Side-chain preferences of an antibody Fv at the surface of an ANTAR domain protein

A methionine projects from a helix in the middle of the site studied here, with a phenylalanine and a leucine nearby and more polar residues beyond them. The target is an ANTAR domain-containing protein from Arthrobacter, and the binder is an antibody Fv. Every structure and outcome described here is a computed prediction, and none has been measured.

Target sequence: MRGSIMETYPFVDAGMWELKYQELLLRFEQERAKVGQLYEALASRDVIGQAKGVLMERHRLDADSAFQLLMLASSRTNLKLHEVARKLVTTGVLVAPEP

Starting binder: VH: DVQLQESGPSLVKPSQTLSLTCSVTGDSITDYHWSWIRKFPGNRLEYMGYVYVGYPPGYNPSLKSRISITRDTSKNQYYLDLNSVTTEDTATYYCANGSGIYWGQGTLVTVSA VL: DIVLTQSPATLSVTPGNSVSLSCRASQSISSYLHWYQQKSHESPRLLIKAASTRESGIPSRFSGSGSGTDFTLSINSVETEDFGMYFCQQWVSSYWTFGGGTKLEIK

Predicted complex (target, then binder):
């Protein structure tokens, strides 16, 4: 036989409730920031993957070799890799330093 | 603005692992590939390898069996581990960004009994 | 393997005169050659990228030329701060290779 009235009700006074609320707000903001960072990382890797695909098809390269070409272009121009990739995808041109 | 600084022991015994840290300030290590280079006595430079976060590292074939380059994005640092060192690994070790524009000051590591 | 051969090994010059340093590649590397300066107790400093493009902040007395296999670094009117080691470097393969260097010293 269960005594439903005899089950304990947790007491949460106003101070404890406020601490729980602030803890949840902090965790929510932390998770929202993580989600934002993950979306930006995915976008960067996506455009690099697209650029690798372009180079793999254009030059009959495997994925590692295509990535090496992007890295070389990045190092030669001092541009970030995702910017090199984006320019290749949007313009069809792998960047090179100006003569 | 971008600065690199090597840190680690200056003396390592033969057969041990040489471990160095490159601390990067002024930019995130997730945006470029990052390199290790060493200079031997006699002024010969050797490219050791690179790391790019989220991708496999690339190593000089002459070192491939002994070298590991890793990173920790939360500390904005990347690392060199060179296993089974001999006196021939005595050199000044540099970290540098992928373009070769920014270099650390270099750290001399002597391998000696 | 791409081998970079620098000549001469040592070059003695009186300040104010001009010099040229040679770097020869064992196979064509197009224009993918960089020039570095390294003074005693300093880190390498990028001077010229892609054979002929001067890096920001590098004095105009430094210039680079060449393509394919033969490359030249020229220094017009050498100054006392220019003495030290000069290295060429390529990045055509999956890792860099460096030349053996040229020591520029006071005559």
């Amino acid at each position: 036989m269960r005594g439903s009235i005899m089950e304990t009700y947790p007491f949460v006074d106003a101070g404890m409730w406020e601490l729980k609320y602030q803890e949840l707000l902090l965790r929510f903001e932390q998770e929202r920031a993580k989600v934002g960072q993950l979306y930006e990382a995915l976008a960067s890797r996506d455009v690099i993957g697209q650029a690798k695909g372009v180079l793999m098809e254009r030059h009959r390269l495997d994925a590692d070799s295509a990535f090496q070409l992007l890295m070389l272009a990045s190092s030669r121009t001092n541009l970030k890799l995702h910017e090199v990739a984006r320019k290749l995808v949007t313009t069809g041109v792998l960047v090179a330093p100006e003569p | 603005d971008v600065q690199l600084q090597e840190s680690g022991p200056s003396l390592v015994k033969p057969s041990q692992t040489l471990s160095l840290t490159c601390s990067v300030t002024g930019d995130s290590i997730t945006d470029y590939h990052w390199s290790w280079i060493r200079k031997f006595p006699g002024n010969r430079l050797e490219y050791m390898g690179y790391v790019y976060v989220g991708y496999p590292p690339g190593y000089n074939p002459s070192l491939k069996s002994r070298i590991s380059i890793t990173r920790d994005t939360s500390k904005n640092q990347y690392y060199l581990d060179l296993n089974s060192v001999t006196t021939e690994d005595t050199a000044t070790y540099y970290c540098a960004n992928g373009s070769g524009i920014y270099w650390g000051q270099g750290t001399l590591v002597t391998v000696s009994a | 393997d791409i081998v970079l051969t620098q000549s001469p090994a040592t070059l003695s010059v009186t300040p104010g005169n001009s010099v040229s340093l040679s770097c020869r590649a064992s196979q064509s590397i197009s224009s993918y050659l960089h020039w570095y300066q390294q003074k005693s107790h300093e880190s390498p400093r990028l001077l010229i990228k892609a054979a002929s493009t001067r890096e920001s902040g590098i004095p105009s007395r430094f210039s680079g030329s060449g393509s394919g296999t033969d490359f030249t670094l020229s220094i017009n009117s050498v100054e006392t701060e220019d003495f030290g080691m000069y290295f060429c470097q390529q990045w055509v393969s999956s890792y860099w290779t460096f030349g053996g260097g040229t020591k520029l010293e006071i005559k």

Binder residues are marked HC (heavy chain) or LC (light chain), and unmarked residues belong to the target. Numbering runs sequentially along each chain and follows no antibody scheme. Each candidate is built on and compared with the template, the best design so far, which is initially the starting binder.

1. With asparagine in place of HC Ser99 and phenylalanine in place of LC Tyr32, the predicted hold of the binder on the target loosens. In the template, the CDR-H3 serine lies against Ser75 and hydrogen-bonds to Asn78, while the CDR-L1 tyrosine rests on Arg76. The candidate cannot be placed reliably, so neither the larger amide nor the missing hydroxyl can be singled out.

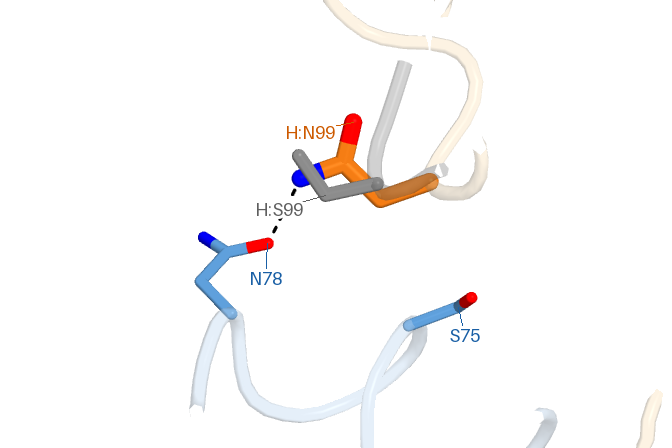
Asparagine in place of HC Ser99 near Ser75 and Asn78, with the old side chain in gray, the new one in orange and target residues in blue. These views use one predicted model apiece and draw its polar contacts as dashes; only those that persist from model to model count as bonds in the text.

2. What methionine in place of HC His33 and arginine in place of LC Thr53 do to predicted binding is weaken it. The histidine contacts Met71 and Ser75, and the threonine hydrogen-bonds to the backbone of Glu98. Long, flexible replacements may fit these positions poorly, but there is no dependable model of the complex to confirm this.

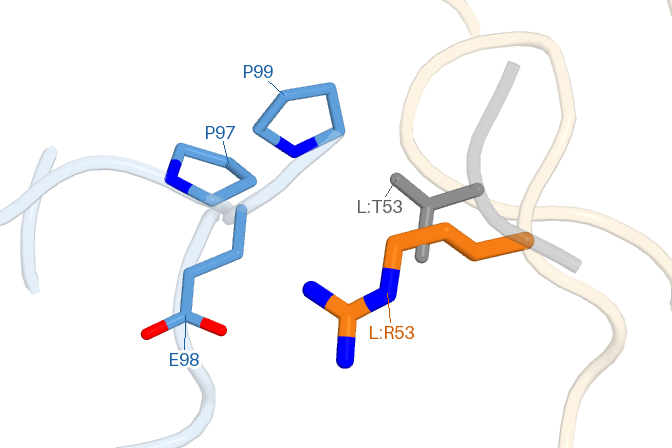
Arginine in place of LC Thr53, shown with Pro97, Glu98 and Pro99.

3. The bottom line on aspartate in place of HC Tyr32 is poorer predicted binding. The CDR-H1 tyrosine leans on Lys80, which might seem a natural partner for an acid, yet the candidate finds no convincing position on the target. A nearby opposite charge apparently does not make up for the loss of the ring.

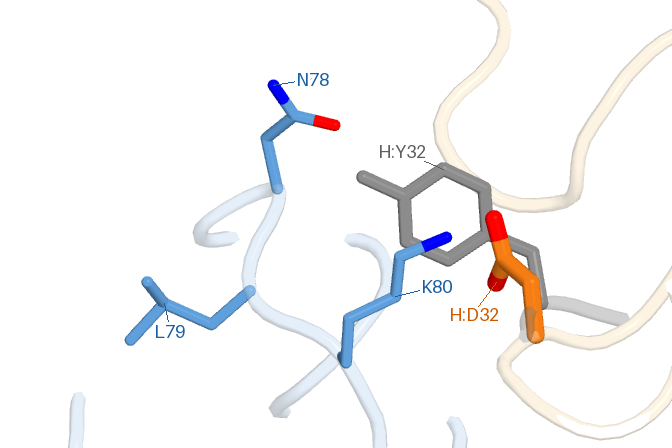
Aspartate in place of HC Tyr32, shown with Asn78, Leu79 and Lys80.

4. Lysine in place of HC Gly54, together with valine in place of LC Ser52, is predicted to reduce affinity. The glycine only grazes Arg45, and the serine has no consistent partner. A lysine could be repelled by that arginine or strain CDR-H2, although the candidate's placement is too uncertain to say.

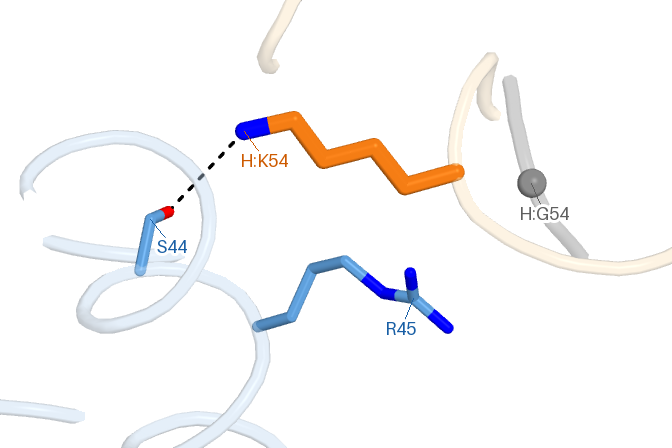
Lysine in place of HC Gly54, shown with Ser44 and Arg45.

5. Against the target, the form with leucine in place of HC Tyr32 and arginine in place of HC Tyr50 is predicted to perform worse than the template. These changes remove the rings that meet Lys80 and Met71, respectively, and no trustworthy arrangement of the complex emerges. A charge beside the nonpolar methionine is plausibly costly, but either change could be responsible.

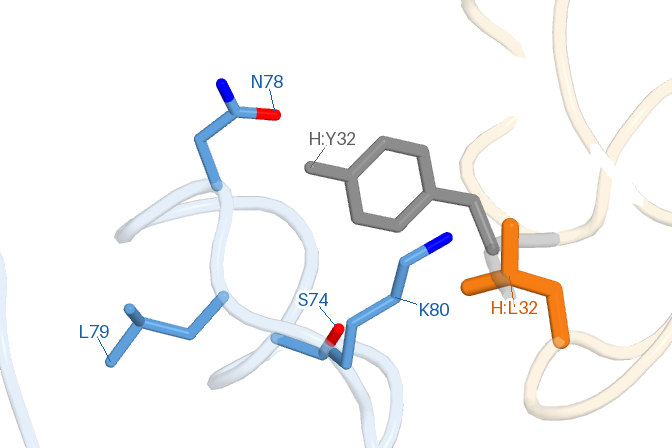
Leucine in place of HC Tyr32, shown with Ser74, Asn78, Leu79 and Lys80.

6. With phenylalanine in place of HC Tyr32 and threonine in place of LC Ser93, the modelled hold on the target tightens. The ring moves from Lys80 to lie against Ser74, Ser75, Asn78 and Leu79, where a helix gives way to a loop. LC Thr93 brushes Leu72 just as the serine does, and LC Ser94 gains a hydrogen bond to Gln68. Shedding the hydroxyl may let the ring settle more closely, though the two changes are not separated. This candidate becomes the template.

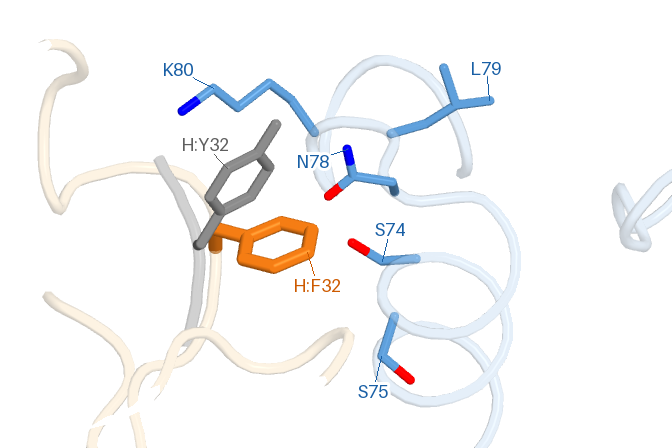
Phenylalanine in place of HC Tyr32, shown with Ser74, Ser75, Asn78, Leu79 and Lys80.

7. What aspartate in place of LC Ser31 and valine in place of LC Ser94 do to computed binding is strengthen it. In CDR-L3, the hydrogen bond to Gln68 is exchanged for valine packing against Gln68, Met71 and Leu72. Neither residue at LC position 31 makes lasting contact, so nonpolar burial of the valine is the likelier, though unproven, cause. Both changes are carried forward, even though HC Ser99 lets go of Asn78 and the backbone of HC Ser28 loses a hydrogen bond to Lys80.

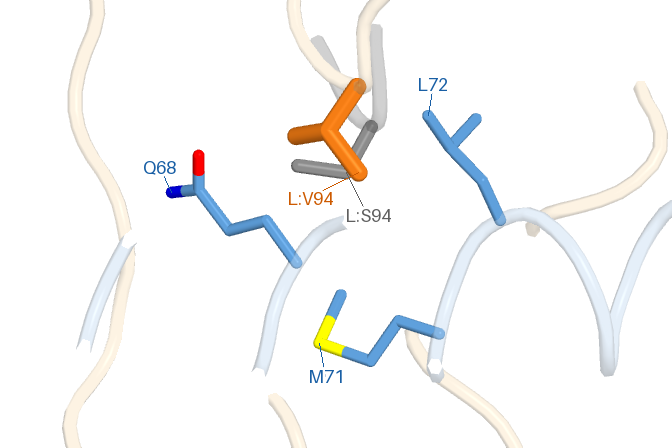
Valine in place of LC Ser94, shown with Gln68, Met71 and Leu72.

8. For aspartate in place of LC Trp91, the bottom line is improved predicted binding. The backbone hydrogen bond to Arg76 persists, while a salt bridge replaces the contact between the indole and that arginine. Charge pairing seems to outweigh both the lost bulk and the loss of contacts from HC Gly54 to Arg45 and from LC Val94 to Gln68. The aspartate joins the template.

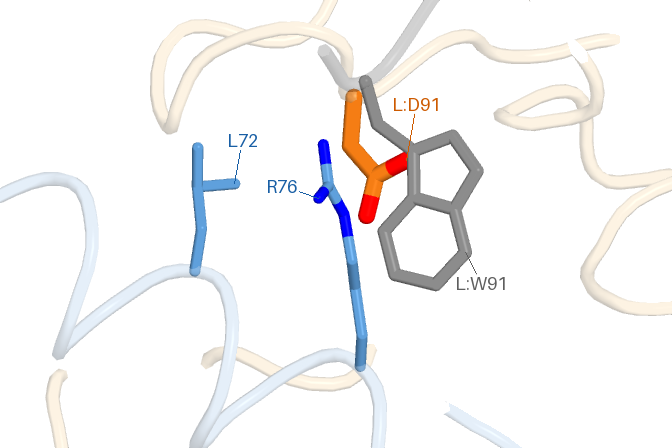
Aspartate in place of LC Trp91, shown with Leu72 and Arg76.

9. In the modelled complex, threonine in place of HC Phe32 is an affinity-reducing change. The threonine touches only Lys80, vacating the surface from Ser74 to Leu79, and neighbouring HC Asp31 loses hydrogen bonds to Leu81 and His82. The contacts surrendered in the previous candidate return but do not compensate. The ring thus appears both to fill space and to steady CDR-H1, and it is retained.

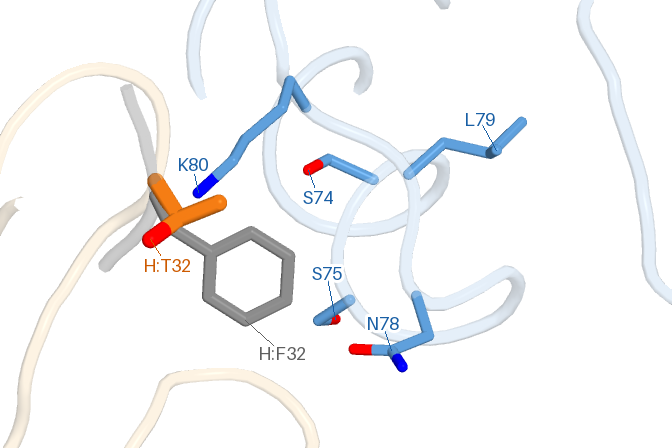
Threonine in place of HC Phe32, shown with Ser74, Ser75, Asn78, Leu79 and Lys80.

10. The form with methionine in place of LC Thr93 performs worse than the template in the prediction. The threonine skims Leu72, and the methionine extends to Gln68 as well without seating firmly against either. These marginal contacts do not explain the decline.

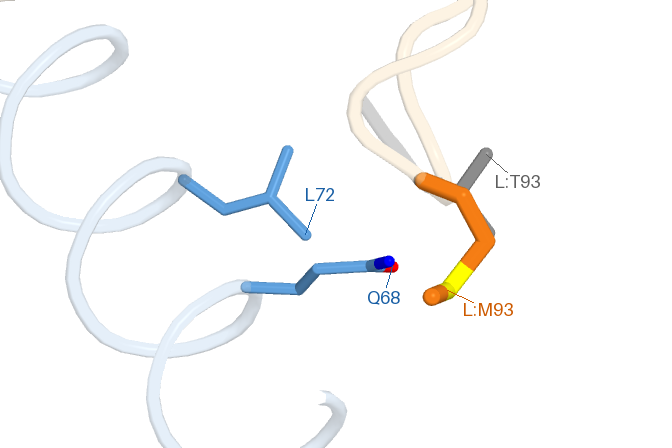
Methionine in place of LC Thr93, shown with Gln68 and Leu72.

11. With leucine in place of HC His33, the binder's hold is expected to loosen. Both side chains meet Met71, but the surroundings shift: HC Phe32 leaves Ser75 and picks up Lys80, and HC Asp31 loses a hydrogen bond to the Leu81 backbone. CDR-H2 gains contacts with Met71 and Arg45, to no net benefit. The flat, polar imidazole may position CDR-H1 better than an aliphatic group does.

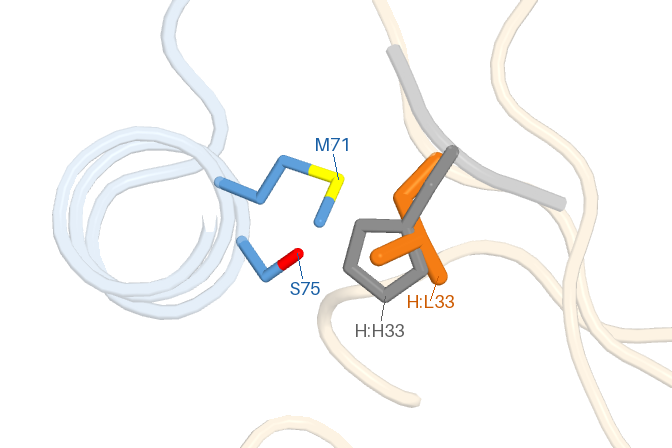
Leucine in place of HC His33, shown with Met71 and Ser75.

12. The computed effect of arginine in place of HC Ser99 and alanine in place of LC Tyr95 is to weaken binding. The arginine keeps the serine's contact with Ser75, bonds to its backbone and reaches Asn78, whereas the alanine gives up a faint contact with Gln68. Meanwhile, the salt bridge to Lys80 passes from HC Asp27 to HC Asp31, which loses its hydrogen bonds to the Leu81 backbone. The local gain may be outweighed by this disturbance of CDR-H1 or by removal of the tyrosine.

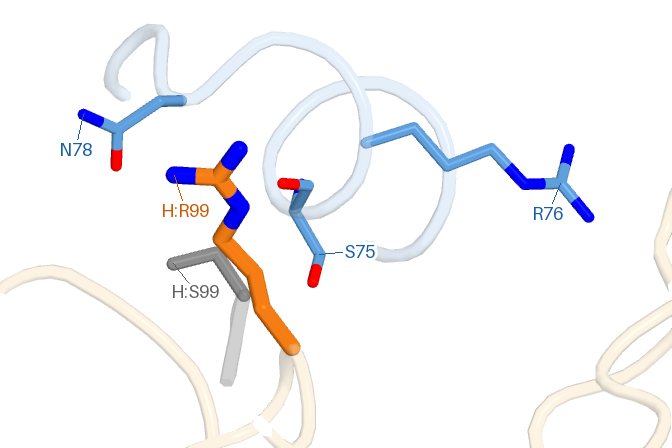
Arginine in place of HC Ser99, shown with Ser75, Arg76 and Asn78.

13. Glutamate in place of HC Asp31 and asparagine in place of HC Phe32 together give poorer predicted binding. The aspartate lies against Lys80 and His82 and hydrogen-bonds to His82 and to the backbone of both Leu81 and His82. The glutamate keeps only the Lys80 contact, and the asparagine retains none of the ring's packing. Preserving the charge is evidently not enough, though losing the ring could itself account for the outcome.

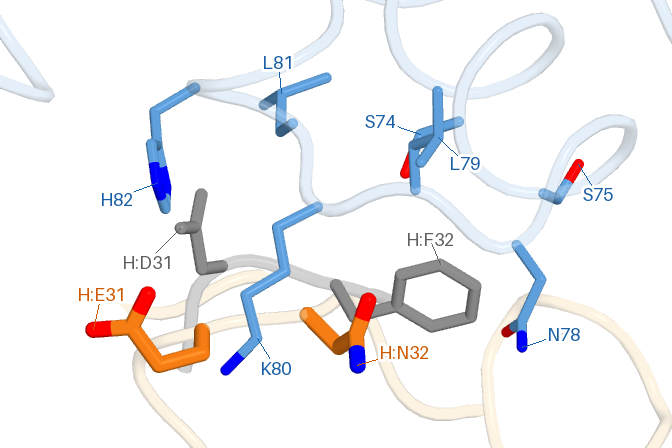
Glutamate in place of HC Asp31 and asparagine in place of HC Phe32, shown with Ser74, Ser75 and the stretch from Asn78 to His82.

14. The combination of tyrosine in place of HC Asp31 and aspartate in place of HC Ser99 is predicted to reduce affinity sharply. The tyrosine makes no stable contact, so the hydrogen bonds to Leu81 and His82 disappear, and HC Asp99 only skirts Ser75 and Asn78. Contacts from HC Asp27 to Lys80, HC Phe32 to Ser74 and HC Ile101 to Asn78 also go, with scattered gains elsewhere. Loss of the CDR-H1 network is a likely cause, but the CDR-H3 change may contribute.

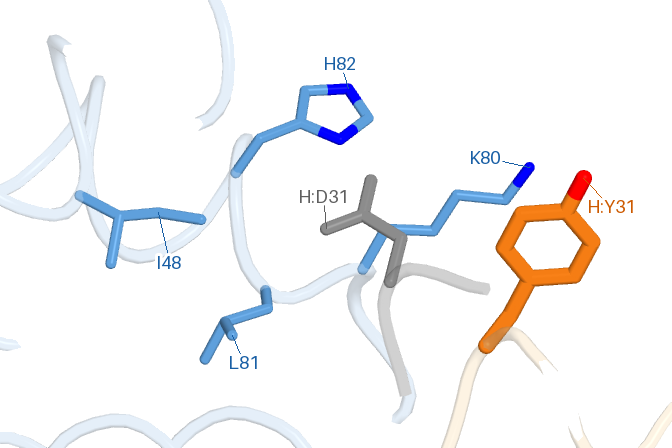
Tyrosine in place of HC Asp31, shown with Ile48, Lys80, Leu81 and His82.

15. Against the target, the form with leucine in place of HC Tyr52 is modelled to perform better than the template. The leucine keeps the tyrosine's contacts with Phe67 and Leu81 and adds Met71. HC Gly54 regains its backbone hydrogen bond to Arg45, while HC Asp31 gives up a bond to Leu81. A smaller aliphatic side chain may suit this hydrophobic patch and let CDR-H2 approach more closely. The change is carried forward.

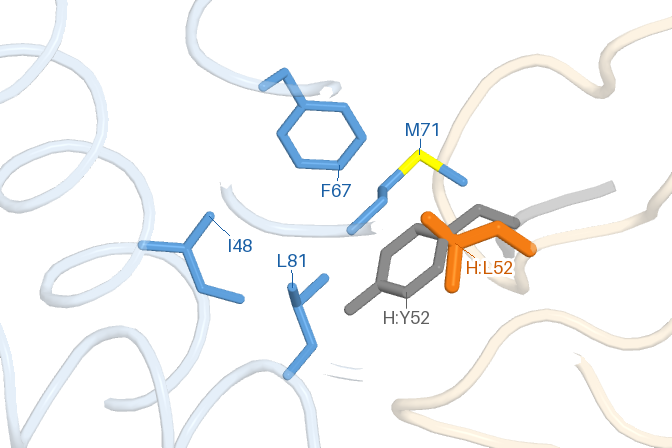
Leucine in place of HC Tyr52, shown with Ile48, Phe67, Met71 and Leu81.

16. With isoleucine in place of HC Leu52, the predicted hold on the target is essentially unchanged. The isoleucine keeps Phe67 but loses Met71 and Leu81, while HC Tyr55 gains contact with Ile48. Compact, nonpolar character therefore seems to matter more here than the exact partners. The template keeps its leucine.

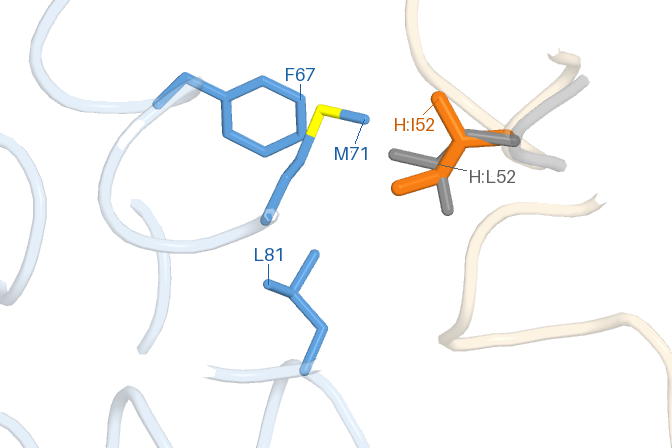
Isoleucine in place of HC Leu52, shown with Phe67, Met71 and Leu81.

The best design overall is candidate 15, which combines HC Phe32 and HC Leu52 with LC Asp31, LC Asp91, LC Thr93 and LC Val94. It is predicted to bind far better than the starting binder, and its interface is modelled with confidence.

Final binder: VH: DVQLQESGPSLVKPSQTLSLTCSVTGDSITDFHWSWIRKFPGNRLEYMGYVLVGYPPGYNPSLKSRISITRDTSKNQYYLDLNSVTTEDTATYYCANGSGIYWGQGTLVTVSA VL: DIVLTQSPATLSVTPGNSVSLSCRASQSISDYLHWYQQKSHESPRLLIKAASTRESGIPSRFSGSGSGTDFTLSINSVETEDFGMYFCQQDVTVYWTFGGGTKLEIK

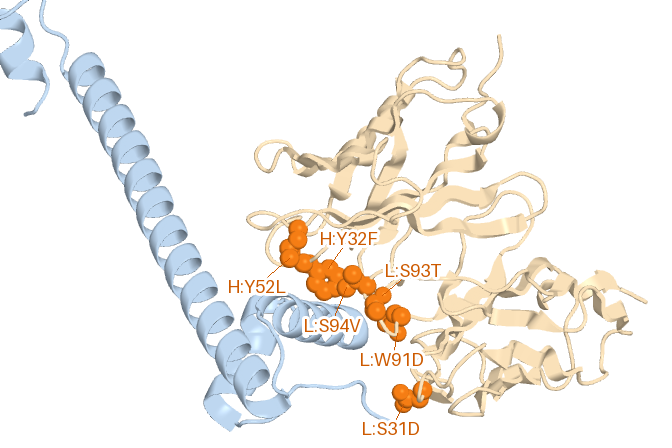
The whole final complex, with the target in pale blue, the binder in pale orange and the side chains that differ from the start as orange spheres.

The predictions favor nonpolar cover for the patch formed by Phe67, Met71, Leu72 and Leu81: leucine or isoleucine at HC position 52 and valine at LC position 94, alongside HC His33, HC Tyr50 and HC Tyr55. At the turn from Ser74 to Leu79 they favor phenylalanine at HC position 32, with the small HC Ser99 bonding to Asn78. The polar edges are best served by short acids, with LC Asp91 paired to Arg76, HC Asp27 paired to Lys80, and HC Asp31 bonded to Leu81 and His82.

The predictions argue against small polar residues at HC position 32, leucine at HC position 33 and methionine at LC position 93. Replacing HC Asp31 or HC Ser99, or placing positive charges at HC positions 50 and 54 or LC position 53, also fares poorly, although that evidence comes only from paired changes. Above all, they discourage buying a new contact at the expense of the fit of CDR-H1 against the target loop around Lys80.